Engineer: The target is bacterial thioredoxin: MGQLTQITDAVFETEISGDTPVLVDFWAEWCGPCRMVAPVLEQIAVEQSGRIRIVKLNVDENQHTPMHFGVTGIPTMILFKDGQMVERIVGFLPKPQLLKRLEPHLPAVEATEAARKTA

The starting minibinder is: DEEKMIEIMQEYNEEMERLGKEFEEALENGDKEAIMEVLGKILEHYERAKKVLPEDYADSIYKIMKMLQKLAMEKFKNQ

Predicted starting complex, target first:
């Protein structure tokens, strides 16, 4: 399962409503390429701690959210910022390419460090 | 050829992104005919993928399509 938090349809709206961008990884046990994505996402979660939250949603167990956002294939990663979809990424991407898609939407390192100090 | 396979998969993933957006828009509008049309396009995409891409890639498209089809039918049955 990896180190990333699993979320459900029931808590989805709450999970994407914070001040930090949330990347949601839509996956299933039967999805081979989804297993290739997991270690990349785990690395990003550690390296970009405080700039992005990364969570997973199992599409076999939670079918309403994937339908609502038009998840037509997995893995699909959707980045939410301020409760709004700002990126849709279908399929495996190597870590550098994935970061390139995400980086424009993440808070600056300076802002993240200031927030950490005041917490 | 591994490089060729990767390029083909990328093209198929891009089509799935487009179909996902189209499905989302059709669902938001409550447009049953558009939803059924997108599901048909996904089925055609699956049939093409099945012939040229790894079996697990095509199988994943089919499984998601069946899930979406079931949920869409339930949505419009209750309207």
């Amino acid at each position: 399962m990896g180190q990333l938090t699993q979320i459900t349809d029931a808590v989805f709206e709450t999970e994407i409503s914070g001040d930090t961008p949330v990347l949601v990884d839509f996956w299933a046990e039967w999805c081979g390429p989804c297993r290739m994505v997991a270690p990349v996402l785990e690395q990003i979660a550690v390296e970009q701690s405080g700039r992005i939250r990364i969570v997973k949603l199992n599409v076999d167990e939670n079918q309403h959210t994937p339908m609502h956002f038009g998840v037509t294939g997995i893995p699909t990663m959707i980045l939410f910022k301020d409760g709004q979809m700002v990126e849709r990424i279908v399929g495996f991407l190597p870590k550098p390419q994935l970061l390139k898609r995400l980086e424009p939407h993440l808070p600056a390192v300076e802002a993240t460090e200031a927030a950490r100090k005041t917490a | 050829d591994e490089e060729k396979m990767i390029e083909i998969m990328q093209e198929y993933n891009e089509e799935m992104e487009r179909l996902g957006k189209e499905f989302e828009e059709a669902l938001e509008n409550g447009d049953k005919e558009a939803i059924m049309e997108v599901l048909g396009k996904i089925l055609e995409h699956y049939e093409r993928a099945k012939k040229v891409l790894p079996e697990d890639y095509a199988d994943s498209i089919y499984k998601i399509m069946k899930m979406l089809q079931k949920l869409a039918m339930e949505k419009f049955k209750n309207q």

Analyst: All structures and binding changes here are computed predictions, not lab measurements.

Engineer: On helix 1, binder Glu24 rests against target Phe69 and forms a salt bridge with target Arg88. Compared with the starting design, does the E24I variant bind better?

Analyst: No, predicted binding declines, and the variant has no reliable placement on the target. Isoleucine cannot make a polar contact with the arginine, which may be the cost.

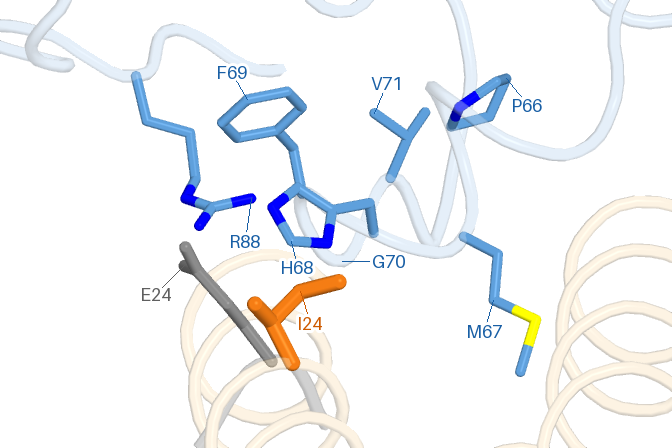
E24I laid onto the earlier design's pose near target Phe69 and Arg88, with the old side chain gray, the new one orange and target residues blue. Only one of the repeated predictions is pictured each time, with dashes for its possible hydrogen bonds; the text goes by what most predictions agree on, which may be fewer bonds.

Engineer: Does E24K, replacing that same glutamate, compromise recognition of the target?

Analyst: Yes, predicted recognition suffers, and the binding geometry is again uncertain. Lysine probably brings an unwelcome positive charge near target Arg88. The starting design remains the running best.

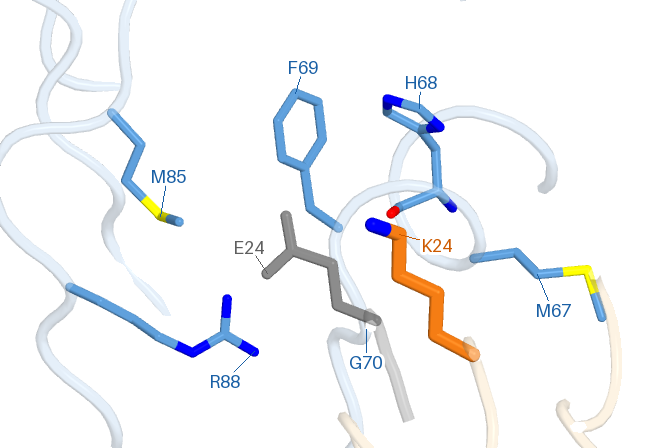
E24K with target Phe69, Met85 and Arg88.

Engineer: On helix 3, binder Lys63 lies against target Trp30. Assume K63I is introduced. Is binding predicted to drop?

Analyst: Yes, it's predicted to drop, with no dependable pose to inspect. Lysine's long, flexible chain may lie along the indole ring in a way that short, branched isoleucine cannot.

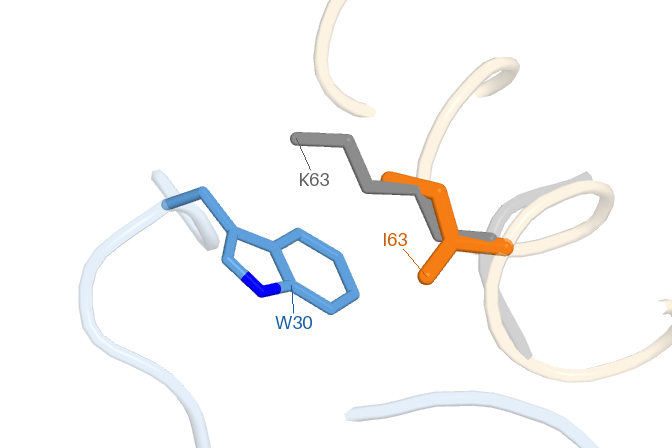
K63I beside target Trp30.

Engineer: Binder Ile64 nestles against target Trp30, Thr72 and Ile74. Does I64N improve on the running best?

Analyst: No, predicted binding falls sharply, and the binder cannot be placed with confidence. A polar amide is probably a poor match for this largely nonpolar patch.

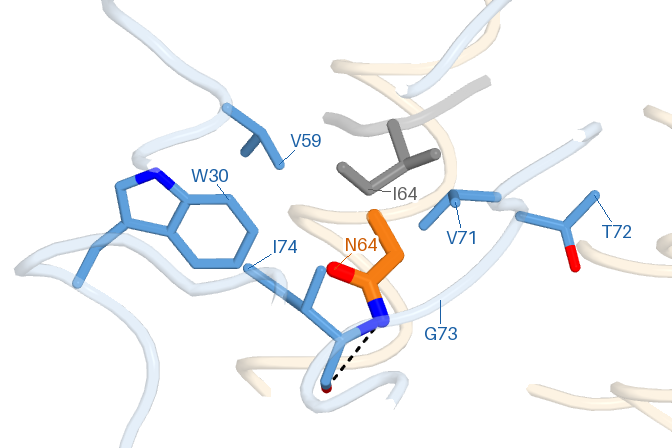
I64N among target Trp30, Thr72 and Ile74.

Engineer: Back at binder Glu24, beside target Phe69 and Arg88, does E24Q compromise recognition?

Analyst: No, predicted recognition improves, so E24Q enters the running best. Glutamine keeps the contact with target Phe69 and trades the salt bridge for a hydrogen bond to the same arginine. A neutral amide may be easier to bury partly than a carboxylate.

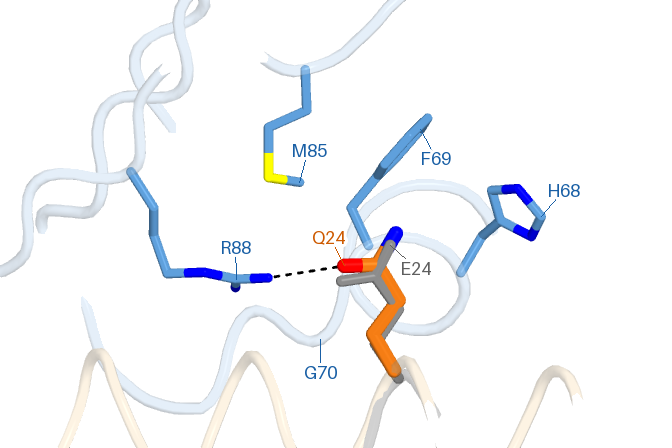
E24Q with target Phe69, Gly70 and Arg88.

Engineer: Binder Gln10 grazes target Gln97. Binder Glu17 contacts target Arg88, Ile89 and Val90, hydrogen-bonds to that valine's backbone and forms a salt bridge with target Arg101. With Q10H and E17K together, is binding predicted to drop?

Analyst: Yes, it's predicted to drop steeply. Binder His10 has no persistent contact. Binder Lys17 still touches target Arg88 and Val90 and bonds to the former's backbone, but it sits near the positive target Arg101. Turning attraction into repulsion is a plausible cause, though neither mutation is tested alone.

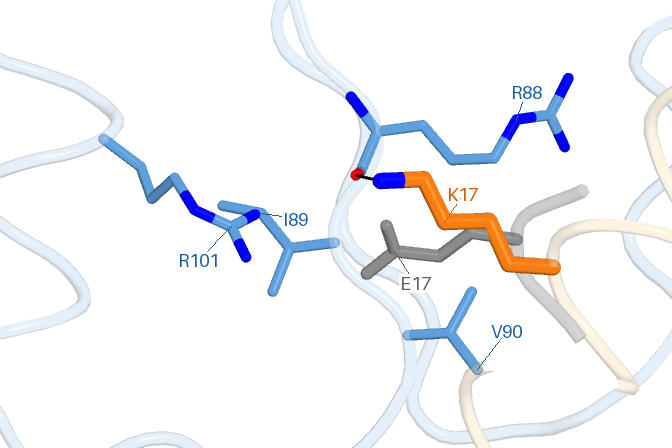
E17K with target Arg88, Ile89, Val90 and Arg101.

Engineer: Binder Asn78, in a loop, makes no lasting target contact. Does N78Q bind better than the running best?

Analyst: No, predicted binding is on a par. Glutamine doesn't engage the target either, and the mutation is not kept.

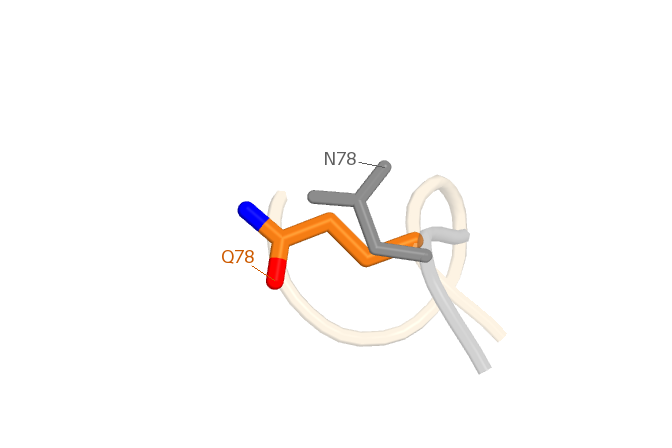
N78Q, with no target residue close enough to draw.

Engineer: Binder Gly20, on helix 1, lightly brushes target Phe69, Gly70, Thr72 and Arg88. Does G20L compromise recognition?

Analyst: Yes, predicted recognition is badly compromised, and no trustworthy pose emerges. The helix passes close to the target here, so there is probably no room for a leucine side chain.

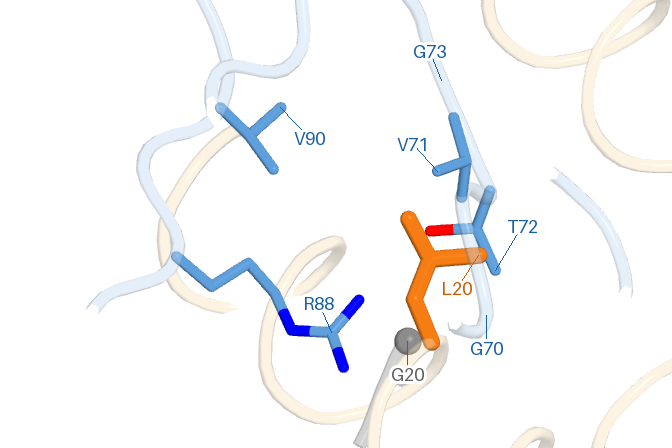
G20L laid onto the earlier design's pose near target Gly70, Thr72, Arg88 and Val90.

Engineer: Binder Phe23 only skims target Met67, Gly70 and Thr72. Suppose F23W is introduced. Is binding predicted to drop?

Analyst: No, it's predicted to rise, and F23W is carried forward. Tryptophan settles against target Met67 and Gly70 and hydrogen-bonds to that methionine's backbone, while binder Leu27 gains contact with target His68. The larger ring likely fills the space better, and it offers an NH donor that phenylalanine lacks.

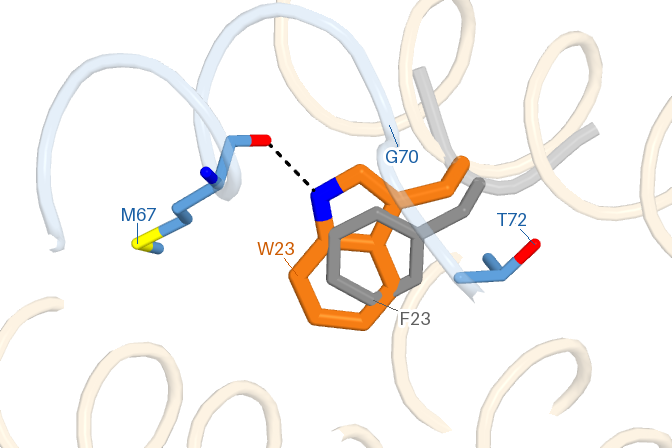
F23W with target Met67, Gly70 and Thr72.

Engineer: Binder Gln24 touches target Phe69 and hydrogen-bonds to target Arg88. Compared with the running best, does Q24D improve binding?

Analyst: No, predicted binding declines. Aspartate keeps the contact with target Phe69, forms a salt bridge with target Arg88 and bonds to the backbone of target Gly70, so the contacts alone don't explain the loss. Both acids fare worse than glutamine, suggesting that stripping water from a charge here costs more than the salt bridge repays.

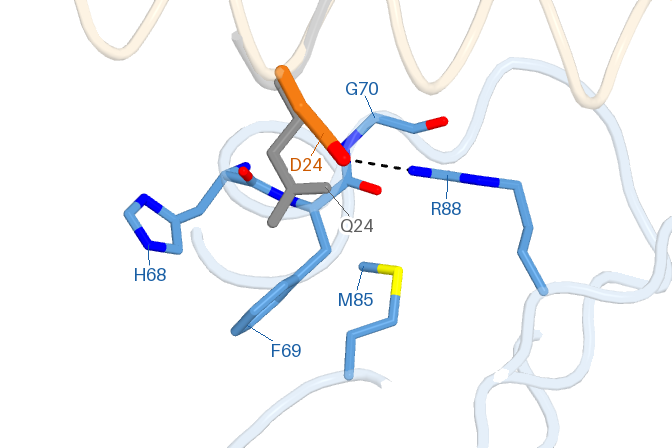
Q24D with target Phe69, Gly70 and Arg88.

Engineer: Binder Tyr46, on helix 2, has no stable contact with the target. Does Y46K compromise recognition?

Analyst: No, recognition is predicted to improve, and Y46K joins the running best. Lysine has no stable target contact either, so the contacts leave this gain unexplained.

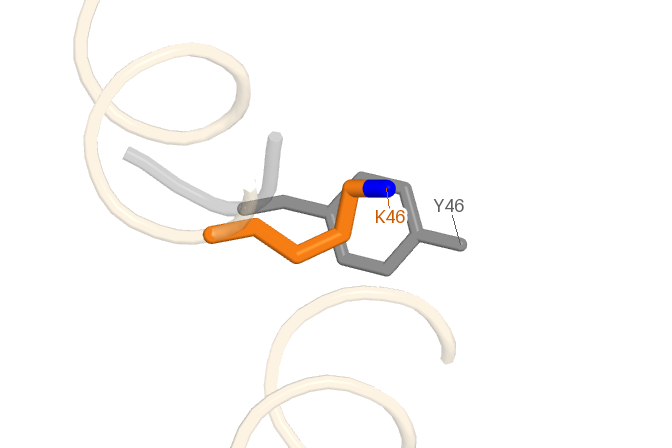
Y46K, with no target residue within drawing distance.

Engineer: Binder Ile64 now sits against target Trp30, Thr72, Gly73 and Ile74. If I64S is introduced, is binding predicted to drop?

Analyst: Yes, it's predicted to drop a long way. Serine only grazes the first three of those residues. Binder Trp23 loses its backbone hydrogen bond, binder Leu68 leaves target Met67, and the binder's own Met67 shifts from target Gln63 to Val59. A new bond from binder Lys46 to the backbone of target Thr72 doesn't compensate. As with asparagine, losing nonpolar bulk seems to unsettle the wider interface.

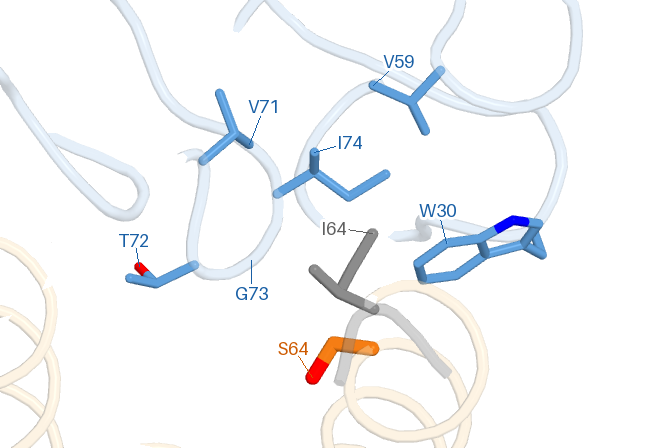
I64S among target Trp30, Thr72, Gly73 and Ile74.

Engineer: Binder Leu68, on helix 3, presses against target Met67 and Thr72. Does L68A bind better than the running best?

Analyst: No, predicted binding is far weaker. Alanine holds neither contact, although binder Ile64 picks up target Val59. A lone methyl group probably leaves a gap where leucine fills the interface.

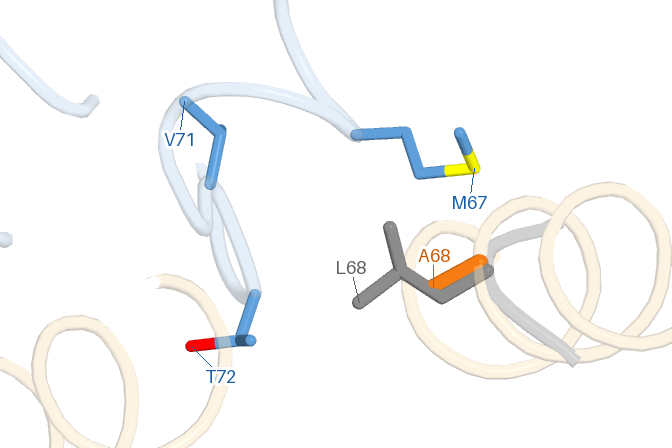
L68A with target Met67, Val71 and Thr72.

Engineer: Binder Lys21 just reaches target Arg88, and binder Leu71 lies against target Gln63 and Met67. Do K21D and L71F together compromise recognition?

Analyst: No, predicted recognition improves, and both are kept. Binder Asp21 forms a salt bridge with target Arg88, and binder Phe71 spreads across target His64, Met67 and His68. Packing around target Met67 rearranges: binder Trp23 and Leu27 stop packing against it, while binder Met67 moves onto it from target Gln63. Charge pairing and a broader aromatic surface could each help, but their effects can't be separated.

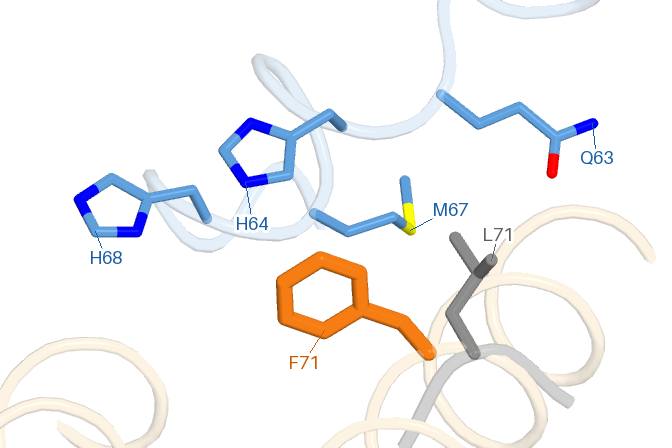
L71F with target Gln63, His64, Met67 and His68.

Engineer: Binder Glu74, on helix 3, has no consistent target contact. Assume E74L is introduced. Is binding predicted to drop?

Analyst: No, it's predicted to stay level, presumably because leucine finds no partner on the target either. The running best is unchanged.

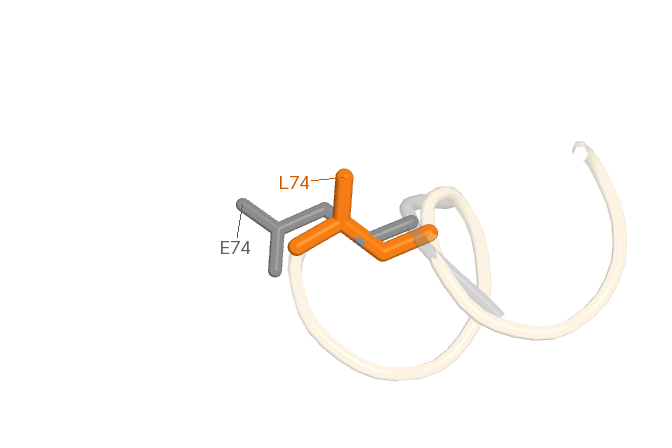
E74L, with no target residue near enough to show.

Engineer: Binder Lys70, on the same helix, also lacks a lasting contact. Does K70R improve on the running best?

Analyst: No, predicted binding is about the same. Arginine brushes target Gln63, and binder Gln10 gains contact with target Leu93, but these seem too peripheral to matter. K70R is not kept.

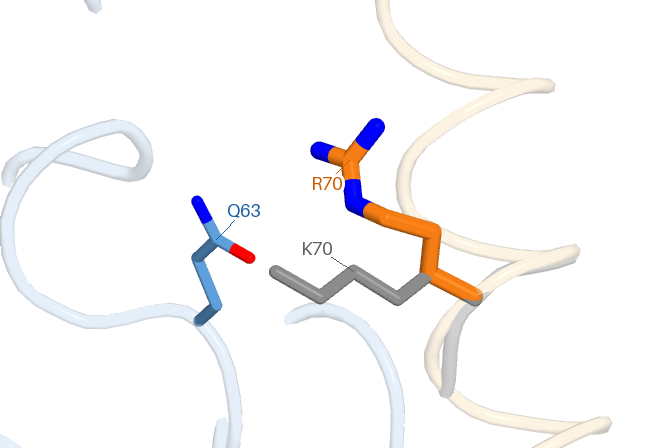
K70R beside target Gln63.

Engineer: Which design comes out best overall?

Analyst: The one carrying K21D, F23W, E24Q, Y46K and L71F. It is predicted to bind far better than the start, and its interface is modelled with confidence. Its sequence is: DEEKMIEIMQEYNEEMERLGDEWQEALENGDKEAIMEVLGKILEHKERAKKVLPEDYADSIYKIMKMLQKFAMEKFKNQ

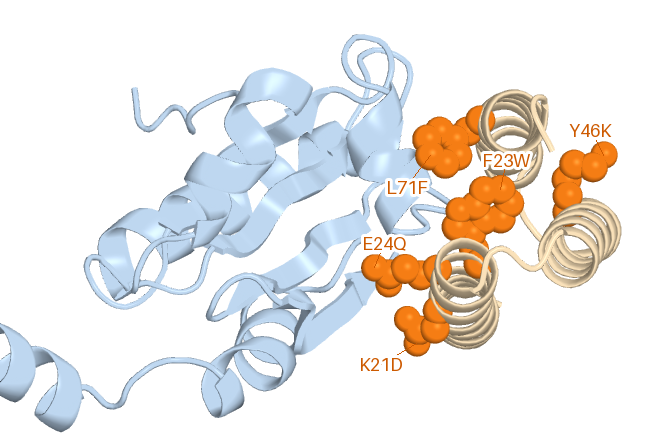
The final complex, with the target pale blue, the binder pale orange and side chains that differ from the start as orange spheres.

Engineer: What does this target want from a binder?

Analyst: On binder helix 3, the predictions favor substantial nonpolar side chains: Ile64 against target Trp30 and the loop from Thr72 to Ile74, and Leu68 against target Met67 and Thr72. Binder Lys63 suits target Trp30 better than isoleucine does. Binder Phe71 covers target His64, Met67 and His68, though its benefit is seen only together with binder Asp21.

On helix 1, they favor binder Trp23, which combines packing with a backbone hydrogen bond, and tiny Gly20 where the chains come close. They also favor the acidic binder Glu17 and Asp21 facing target Arg101 and Arg88, with evidence for each coming only from paired mutations. At binder position 24, neutral, polar glutamine does best of the residues tried. On helix 2, binder Lys46 is preferred to tyrosine without an evident contact to explain it.

The predictions argue against polar residues at binder position 64, trimming 68 to alanine, bulk at 20, a charge or isoleucine at 24, and probably a positive charge at 17. The mutations tried at binder positions 70, 74 and 78 make little predicted difference.